The target is a DUF2383 domain-containing protein from Eubacteriales.

Target sequence: MCHKTKKAMNTDTVELLRECEAGSKMATNSMEQMMSYIGNEDLKKLLEGKNNEHIKLGEECHHILCEVGVEDKDPDPMASFWAKAQTGVKMTLNGDTHQAAKLLMDGCSMGIQSISEYMNKYTGADHRALAIAEKLRNIEKDMLEELEAYV

Starting minibinder sequence: QNVKGFSSAQRRFIHWLSAALVRLLRKLLKKLKKKRKKGPTEEIDEEIEEVEELIEEFEEIAKAF

The predicted pose of the binder on its target:
Amino acid sequence: MCHKTKKAMNTDTVELLRECEAGSKMATNSMEQMMSYIGNEDLKKLLEGKNNEHIKLGEECHHILCEVGVEDKDPDPMASFWAKAQTGVKMTLNGDTHQAAKLLMDGCSMGIQSISEYMNKYTGADHRALAIAEKLRNIEKDMLEELEAYV
Amino acid sequence: QNVKGFSSAQRRFIHWLSAALVRLLRKLLKKLKKKRKKGPTEEIDEEIEEVEELIEEFEEIAKAF
Repeated sequence: MCHKTKKAMNTDTVELLRECEAGSKMATNSMEQMMSYIGNEDLKKLLEGKNNEHIKLGEECHHILCEVGVEDKDPDPMASFWAKAQTGVKMTLNGDTHQAAKLLMDGCSMGIQSISEYMNKYTGADHRALAIAEKLRNIEKDMLEELEAYV
Repeated sequence: QNVKGFSSAQRRFIHWLSAALVRLLRKLLKKLKKKRKKGPTEEIDEEIEEVEELIEEFEEIAKAF
């Protein structure tokens, strides 16, 4: 198995993992942009912890996809959007912990919906991919609950 | 508008965040206009113009996605 490890993964497993990796990256980009402008130290520490959890799950998805030769080599199509969004985030959220918490809670709710839709769509995904998707959704649920204290 | 290269989840996220930023920028704009009435300065006028431009940009993005 020097050049290529061929593990058979069905299409649903691959697609679910790709969506989870993409979702994790959108979450980390969002949190990393917002953390710079949050003054509340407890909220910042909460986000740092949640950001690390998302990074780990995204790396797990990436690792599994690499085992079957699925590589993400394309430039992130979100890069130009994040560049534009950074200014708006800075101008609107700088020093406003309540507004940041509200925006993050909305993001968590959207994440829970998206992950549930992918799990319902990719019904043939294997148990490992489903477990990762469930773990990601639980992170969003836990984050949503913990953010309640800051609105 | 056709937003090739973006997944459905990415398009939904871009739309959501753009619309949220428009709402927040409009809130900021109201605050700045109130501040300008109390003490007009070149700095406040410039900030208002910048916020108005951002609102237009994010409104276009939200509409396209």

All structures and binding effects here are computed rather than measured, so they may be mistaken.

## Step 1: I14R+L17V+L25F

Does I14R+L17V+L25F help or hurt the starting binder, our first incumbent?

Prediction: It hurts badly, and the incumbent stays.

All three mutations lie in the binder's first helix. R14 keeps target M78 but loses F81, V17 keeps target F81 but loses L103, and F25 adds target G88 to T92. Binder F13 also loses target F81. Thinner hydrophobic packing around that ring may explain the drop, though no single mutation can be blamed.

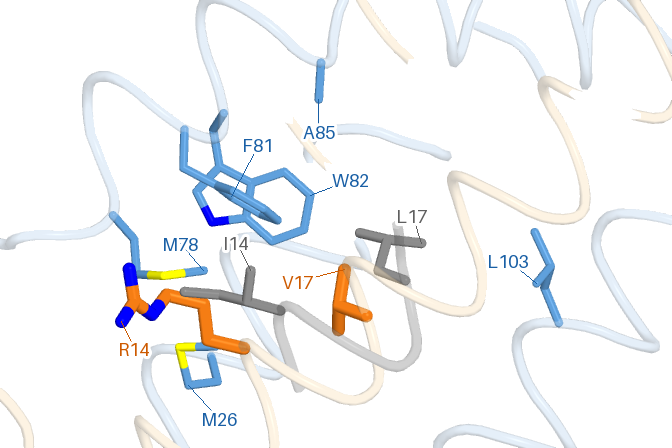
L17V and I14R near target M78, F81 and L103, with old side chains gray, new ones orange and target residues blue. These views use one predicted model apiece and draw its polar contacts as dashes; a bond that most other predictions lack is treated as absent in the text.

## Step 2: S8G

Consider S8G. Does it raise, lower or preserve predicted binding?

Prediction: It roughly preserves it, and S8 is retained.

Neither serine nor glycine at this first-helix position touches the target consistently, so there appears to be little to lose.

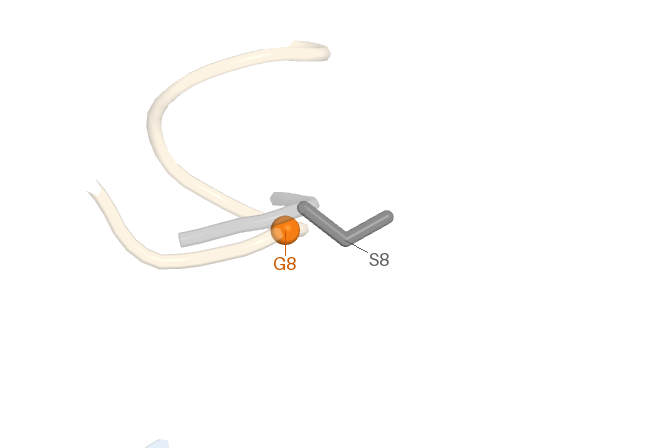
S8G, with no target residue close enough to draw.

## Step 3: F6L+R23F+L24N

If the binder carried F6L+R23F+L24N, would its modelled binding get stronger?

Prediction: No, it would weaken, so the incumbent stands.

In the binder's opening loop, L6 keeps target P77 and M78 and adds P75. Position 23 has no lasting contact either way. N24 keeps target T92 but loses Q99, and binder F13 loses target M78. Replacing an interface leucine with polar asparagine is a plausible cost, but it is not tested alone.

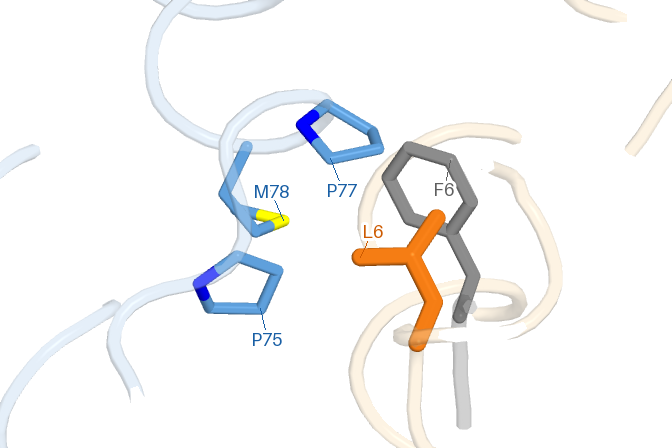
F6L beside target P75, P77 and M78.

## Step 4: W16F

Is the W16F variant expected to bind more tightly or more loosely than the incumbent?

Prediction: Neither; it binds about as well, and W16 stays.

Either ring lies against target L103, D106, G107 and M110. The smaller aromatic seems sufficient to cover this helical patch.

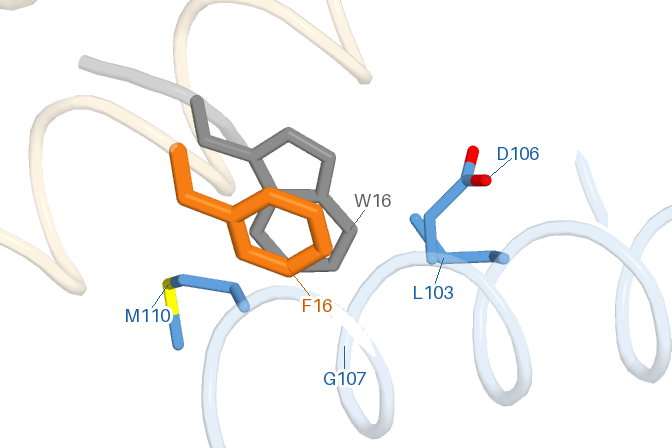
W16F against target L103, D106, G107 and M110.

## Step 5: A9F

Is it true that the A9F variant is predicted to bind more poorly than the incumbent?

Prediction: No, it binds more strongly and becomes the incumbent.

A9, in the first helix, only grazes target E19, M26 and Y118. F9 nestles among those residues and G23, M110, G111, S114 and I115, while its backbone hydrogen-bonds to E19 and Y118. Binder S8 gains hydrogen bonds to the same pair, and binder R12 trades target M110 for Y118. The ring probably fills a largely nonpolar hollow between target helices that alanine leaves empty.

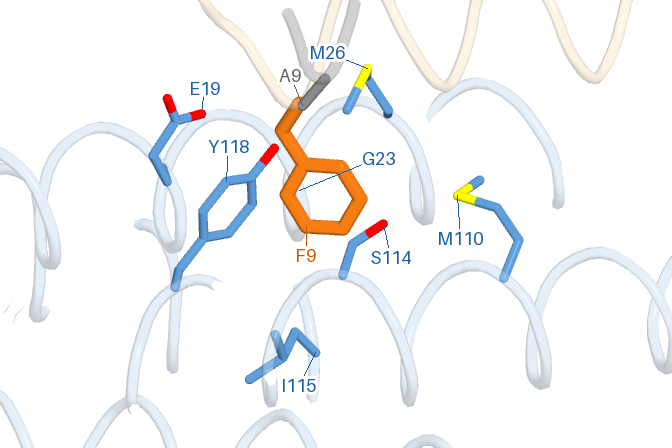
A9F among target E19, G23, M26, M110, S114, I115 and Y118.

## Step 6: F9K+L21Y+L54K

Does F9K+L21Y+L54K help or hurt?

Prediction: It hurts greatly, and the mutations are dropped.

K9 forms a salt bridge with target E117, but of the ring's partners it keeps only Y118, and the hydrogen bonds from binder S7 and S8 disappear. Y21 trades target A85 for L103, while K54, in the second helix, adds target M91 to T87. Emptying the hollow is a likely cause, though the other mutations may contribute.

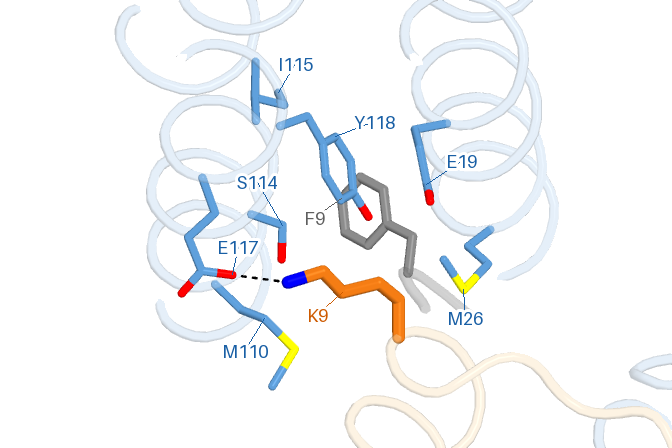
F9K near target E19, M110, E117 and Y118.

## Step 7: L17Y+E50L+V51A

Consider L17Y+E50L+V51A. Does it raise, lower or preserve computed binding?

Prediction: It raises it, and all three mutations join F9 in the incumbent.

L17 by now rests only on target F81. Y17 also reaches target S30, M34, W82 and A85 and hydrogen-bonds to Q33, as suits a large ring with a polar tip. In the second helix, L50 meets target M91 as glutamate does, but with a nonpolar side chain, and position 51 still only brushes it. The contacts point to Y17, although this step cannot divide the credit.

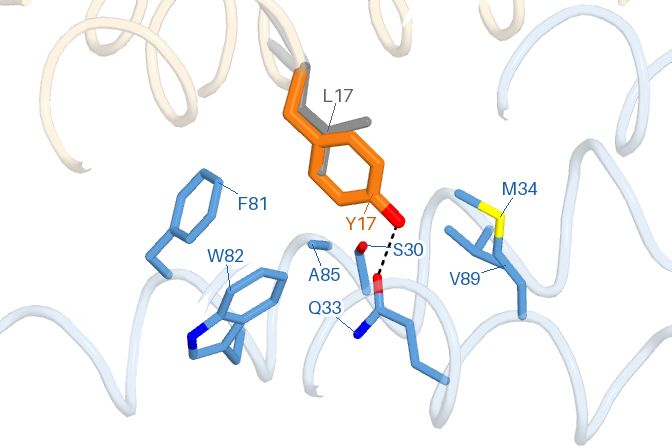
L17Y among target S30, Q33, M34, F81, W82 and A85.

## Step 8: F6R

If the binder carried F6R, would its predicted binding get stronger?

Prediction: No, it would stay about the same, and F6 remains.

F6 lies against target P75, P77 and M78, whereas R6 merely skims D74 and M78. Binder Q10 also loses target M78. New hydrogen bonds, from the binder's G5 backbone to target R18 and from binder W16 to target D106, may compensate, or this loop contact may simply matter little.

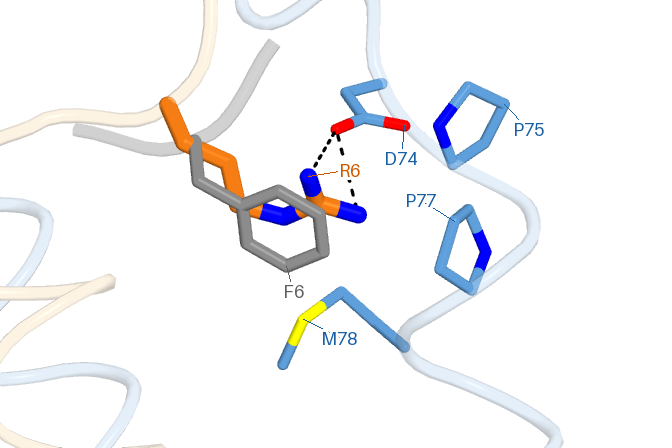
F6R near target D74, P75, P77 and M78.

## Step 9: S8W

Should we expect the S8W variant to bind more tightly or more loosely than the incumbent?

Prediction: Neither; binding is similar, and the incumbent is unchanged.

S8 hydrogen-bonds to target E19 and Y118. W8 instead spreads over those residues, S114 and E117. Next door, binder F9 gains target M26 but loses its packing with E19 and I115 and its bond to Y118. The gains and losses seem to cancel.

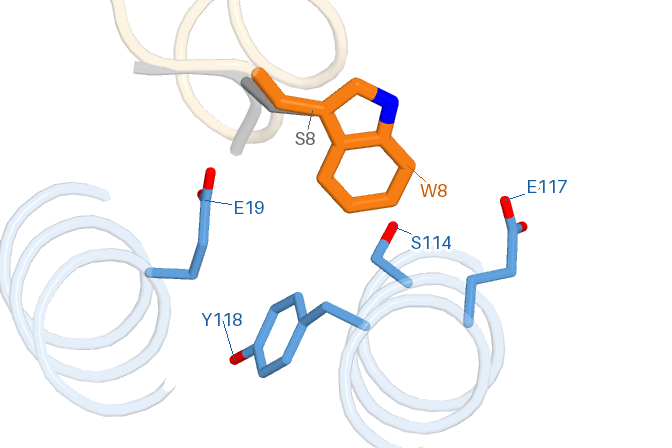
S8W beside target E19, S114, E117 and Y118.

## Step 10: I14R

Is it true that the I14R variant binds more poorly than the incumbent when modelled?

Prediction: Yes, it does, so I14 is kept.

I14 sits against target M26, M78 and F81. R14 loses M26, and binder L21 loses target G88 and V89, although binder E57 gains a salt bridge to target K84. Charged arginine probably suits this greasy patch poorly, which may also account for part of the drop in step 1.

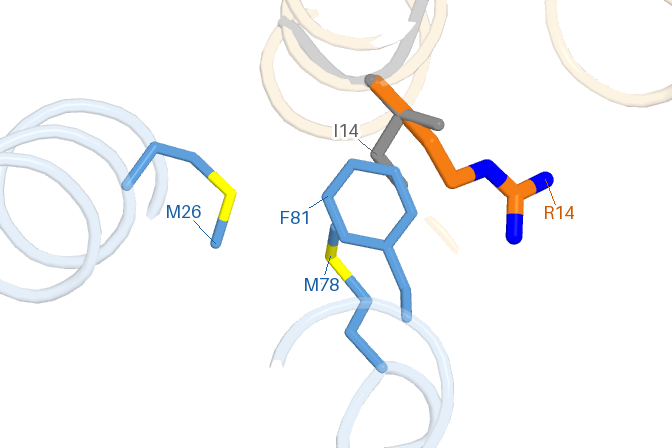
I14R against target M26, M78 and F81.

## Step 11: L21A+L25N+F58M

Does L21A+L25N+F58M help or hurt?

Prediction: It hurts, and the incumbent holds.

L21 covers target A85, G88 and V89, while the short A21 makes no stable contact. N25 still meets target T92. In the second helix, M58 keeps target K84 but gives up F81 and A85. Both binder helices thus lose hydrophobic cover on one target helix, a likely reason for the decline.

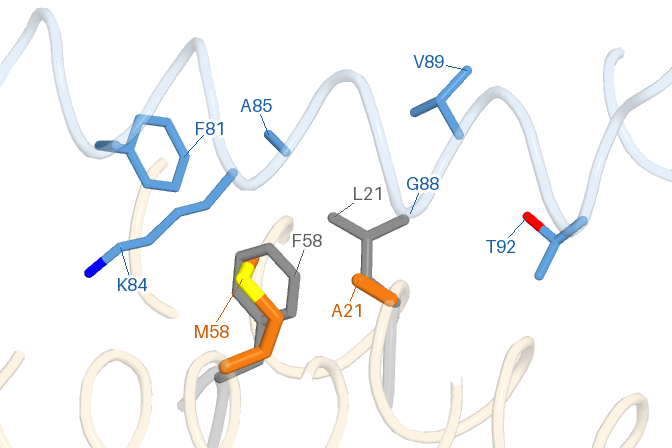
F58M and L21A along target F81, K84, A85, G88 and V89.

## Step 12: E57D

Consider E57D. Does it raise, lower or preserve modelled binding?

Prediction: It more or less preserves it, and E57 stays.

Both acidic side chains lean on target K84 from the second helix, so the shorter one apparently serves as well. Binder L21 loses target V89 and binder F9 regains target G111, with no clear net effect.

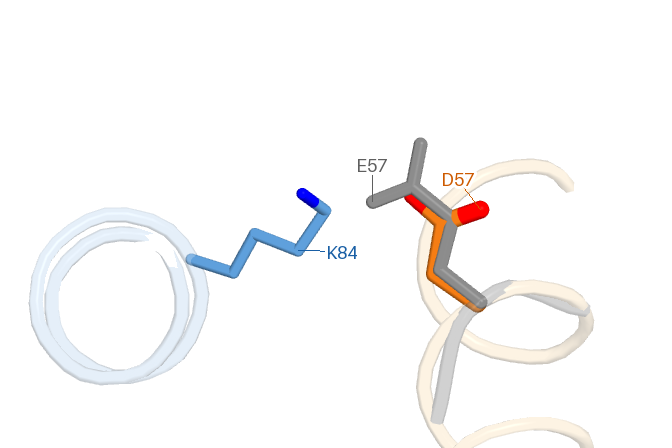
E57D beside target K84.

## Step 13: F6Y+S7T+R26K

If the binder carried F6Y+S7T+R26K, would its computed binding get stronger?

Prediction: No, it would hardly change, and none of the mutations is kept.

In the opening loop, Y6 keeps target P75 and M78 but loses P77. T7 exchanges a hydrogen bond to target E19 for contact with A22. Binder position 26 has no regular partner either way. As in step 8, the loop looks tolerant.

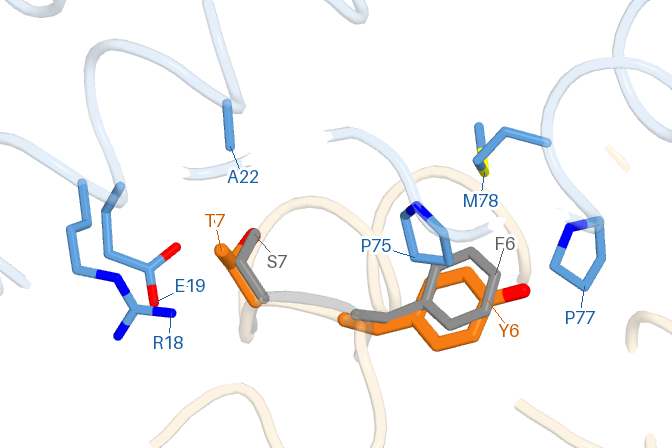
F6Y and S7T near target E19, A22, P75, P77 and M78.

## Step 14: Q1W+S7Y+F9W

Is the Q1W+S7Y+F9W variant predicted to bind more tightly or more loosely than the incumbent?

Prediction: More loosely, so it is set aside.

W1 finds target P77 and F81, where Q1 has no settled contact. Y7 gives up the bond to target E19, but touches R18 and A22 and hydrogen-bonds to D72. W9 reaches target C20 and L136 while losing M110, and binder Q10 loses target D74 and M78. With so much gained, the contacts do not readily explain the result. Tryptophan may be too bulky for the hollow, but that remains a guess.

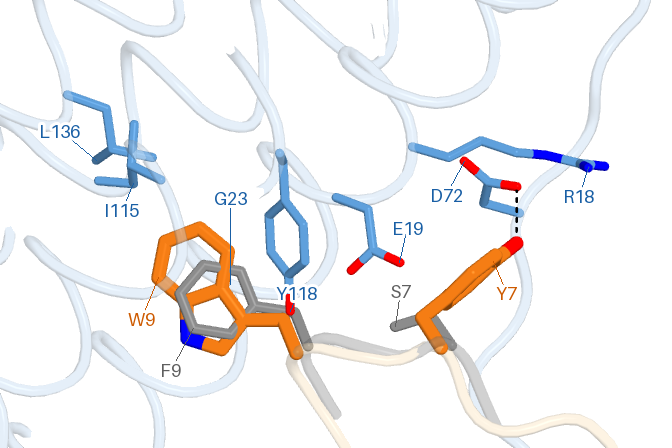
F9W and S7Y among target R18, E19, D72, Y118 and L136.

## Step 15: F6Y+S8G+K27R

Is it true that the F6Y+S8G+K27R variant is expected to bind more poorly than the incumbent?

Prediction: No, binding is comparable, and the incumbent remains.

Y6 again loses target P77. G8 hydrogen-bonds to target E19 and Y118 through its backbone, which suggests that the serine side chain is dispensable. In the first helix, R27 turns lysine's glancing contact with target Q99 into a hydrogen bond, without an evident overall gain.

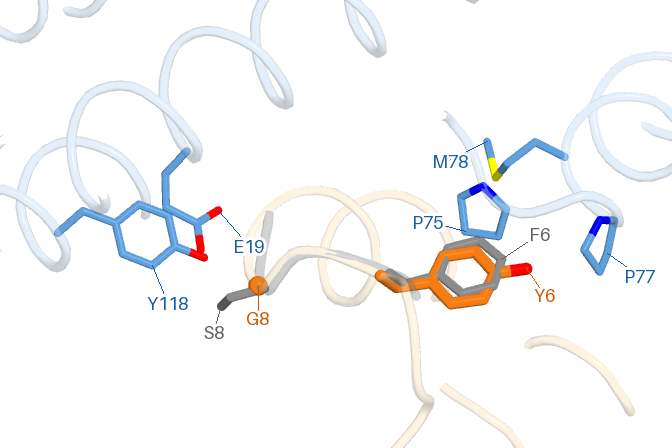
F6Y and S8G near target E19, P75, P77, M78 and Y118.

## Step 16: K4E+Y17I+L24I

Does K4E+Y17I+L24I help or hurt?

Prediction: It hurts, and the mutations are discarded.

I17 touches target F81 and L103, much like the original leucine, and forfeits S30, M34, W82, A85 and the bond to Q33. I24 loses target L93, and E4 loses a faint loop contact with target P75. This agrees with step 7 in suggesting that tyrosine's reach matters, though neither step isolates it.

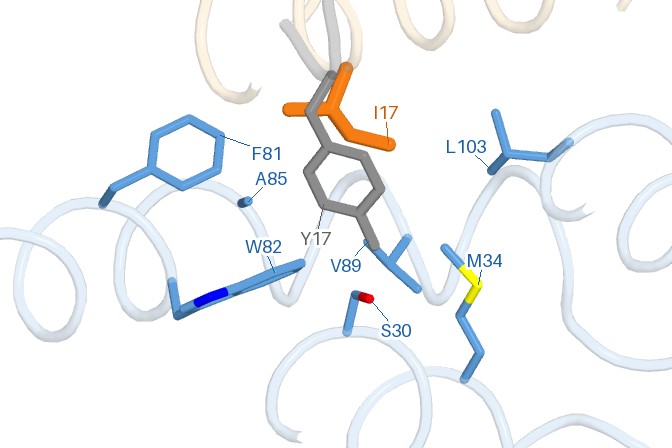
Y17I among target S30, M34, F81, W82, A85 and L103.

## Step 17: I14F+L21V+L54T

Consider I14F+L21V+L54T. Does it raise, lower or preserve predicted binding?

Prediction: It lowers it sharply, and the incumbent stays.

F14 keeps target F81 but loses M26 and M78. The shorter V21 keeps target G88 but loses A85 and V89, while T54 adds target K84 to T87. Poorer fit along the first helix is the likely cost, which would mean that shape matters there as well as hydrophobicity.

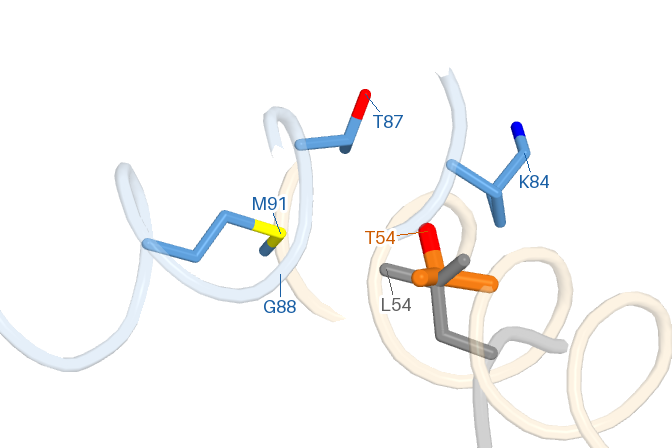
L54T near target K84, T87, G88 and M91.

## What this target wants

The best design carries A9F+L17Y+E50L+V51A. It is predicted to bind far better than the start, and its interface is modelled with confidence.

Final sequence: QNVKGFSSFQRRFIHWYSAALVRLLRKLLKKLKKKRKKGPTEEIDEEIELAEELIEEFEEIAKAF

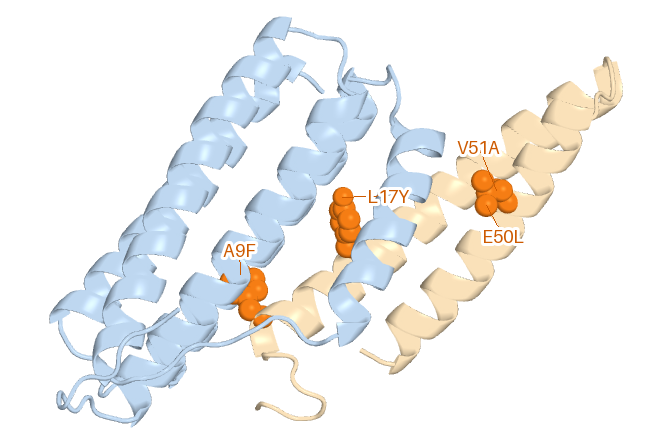
The final complex, with the target pale blue, the binder pale orange and the side chains changed by A9F+L17Y+E50L+V51A as orange spheres.

The predictions favor a hydrophobic face on the binder's first helix, anchored by aromatic rings. The clearest case is phenylalanine at binder position 9, among target G23, M110, I115 and Y118. Tyrosine at 17, reaching target M34 and W82 and hydrogen-bonding to Q33, also looks favored, though its evidence comes from combined mutations.

Around these anchors, the predictions favor isoleucine at 14, against target M26, M78 and F81, and probably leucine at 21, against target A85, G88 and V89. Tryptophan and phenylalanine serve about equally at 16. Binder R12 forms a salt bridge with target E117, and binder F13, L24, L25 and L28 extend the nonpolar face, joined by L50, L54, F58 and I61 from the second helix. None of these is tested alone. Binder positions 6, 8 and 57 tolerate some change without clear benefit.

The predictions disfavor arginine at 14 and, less certainly, lysine or tryptophan at 9, smaller aliphatic residues at 17, and alanine, valine or tyrosine at 21. Extra contacts at the edge of the interface do not appear to repay a poorer fit in its hydrophobic center.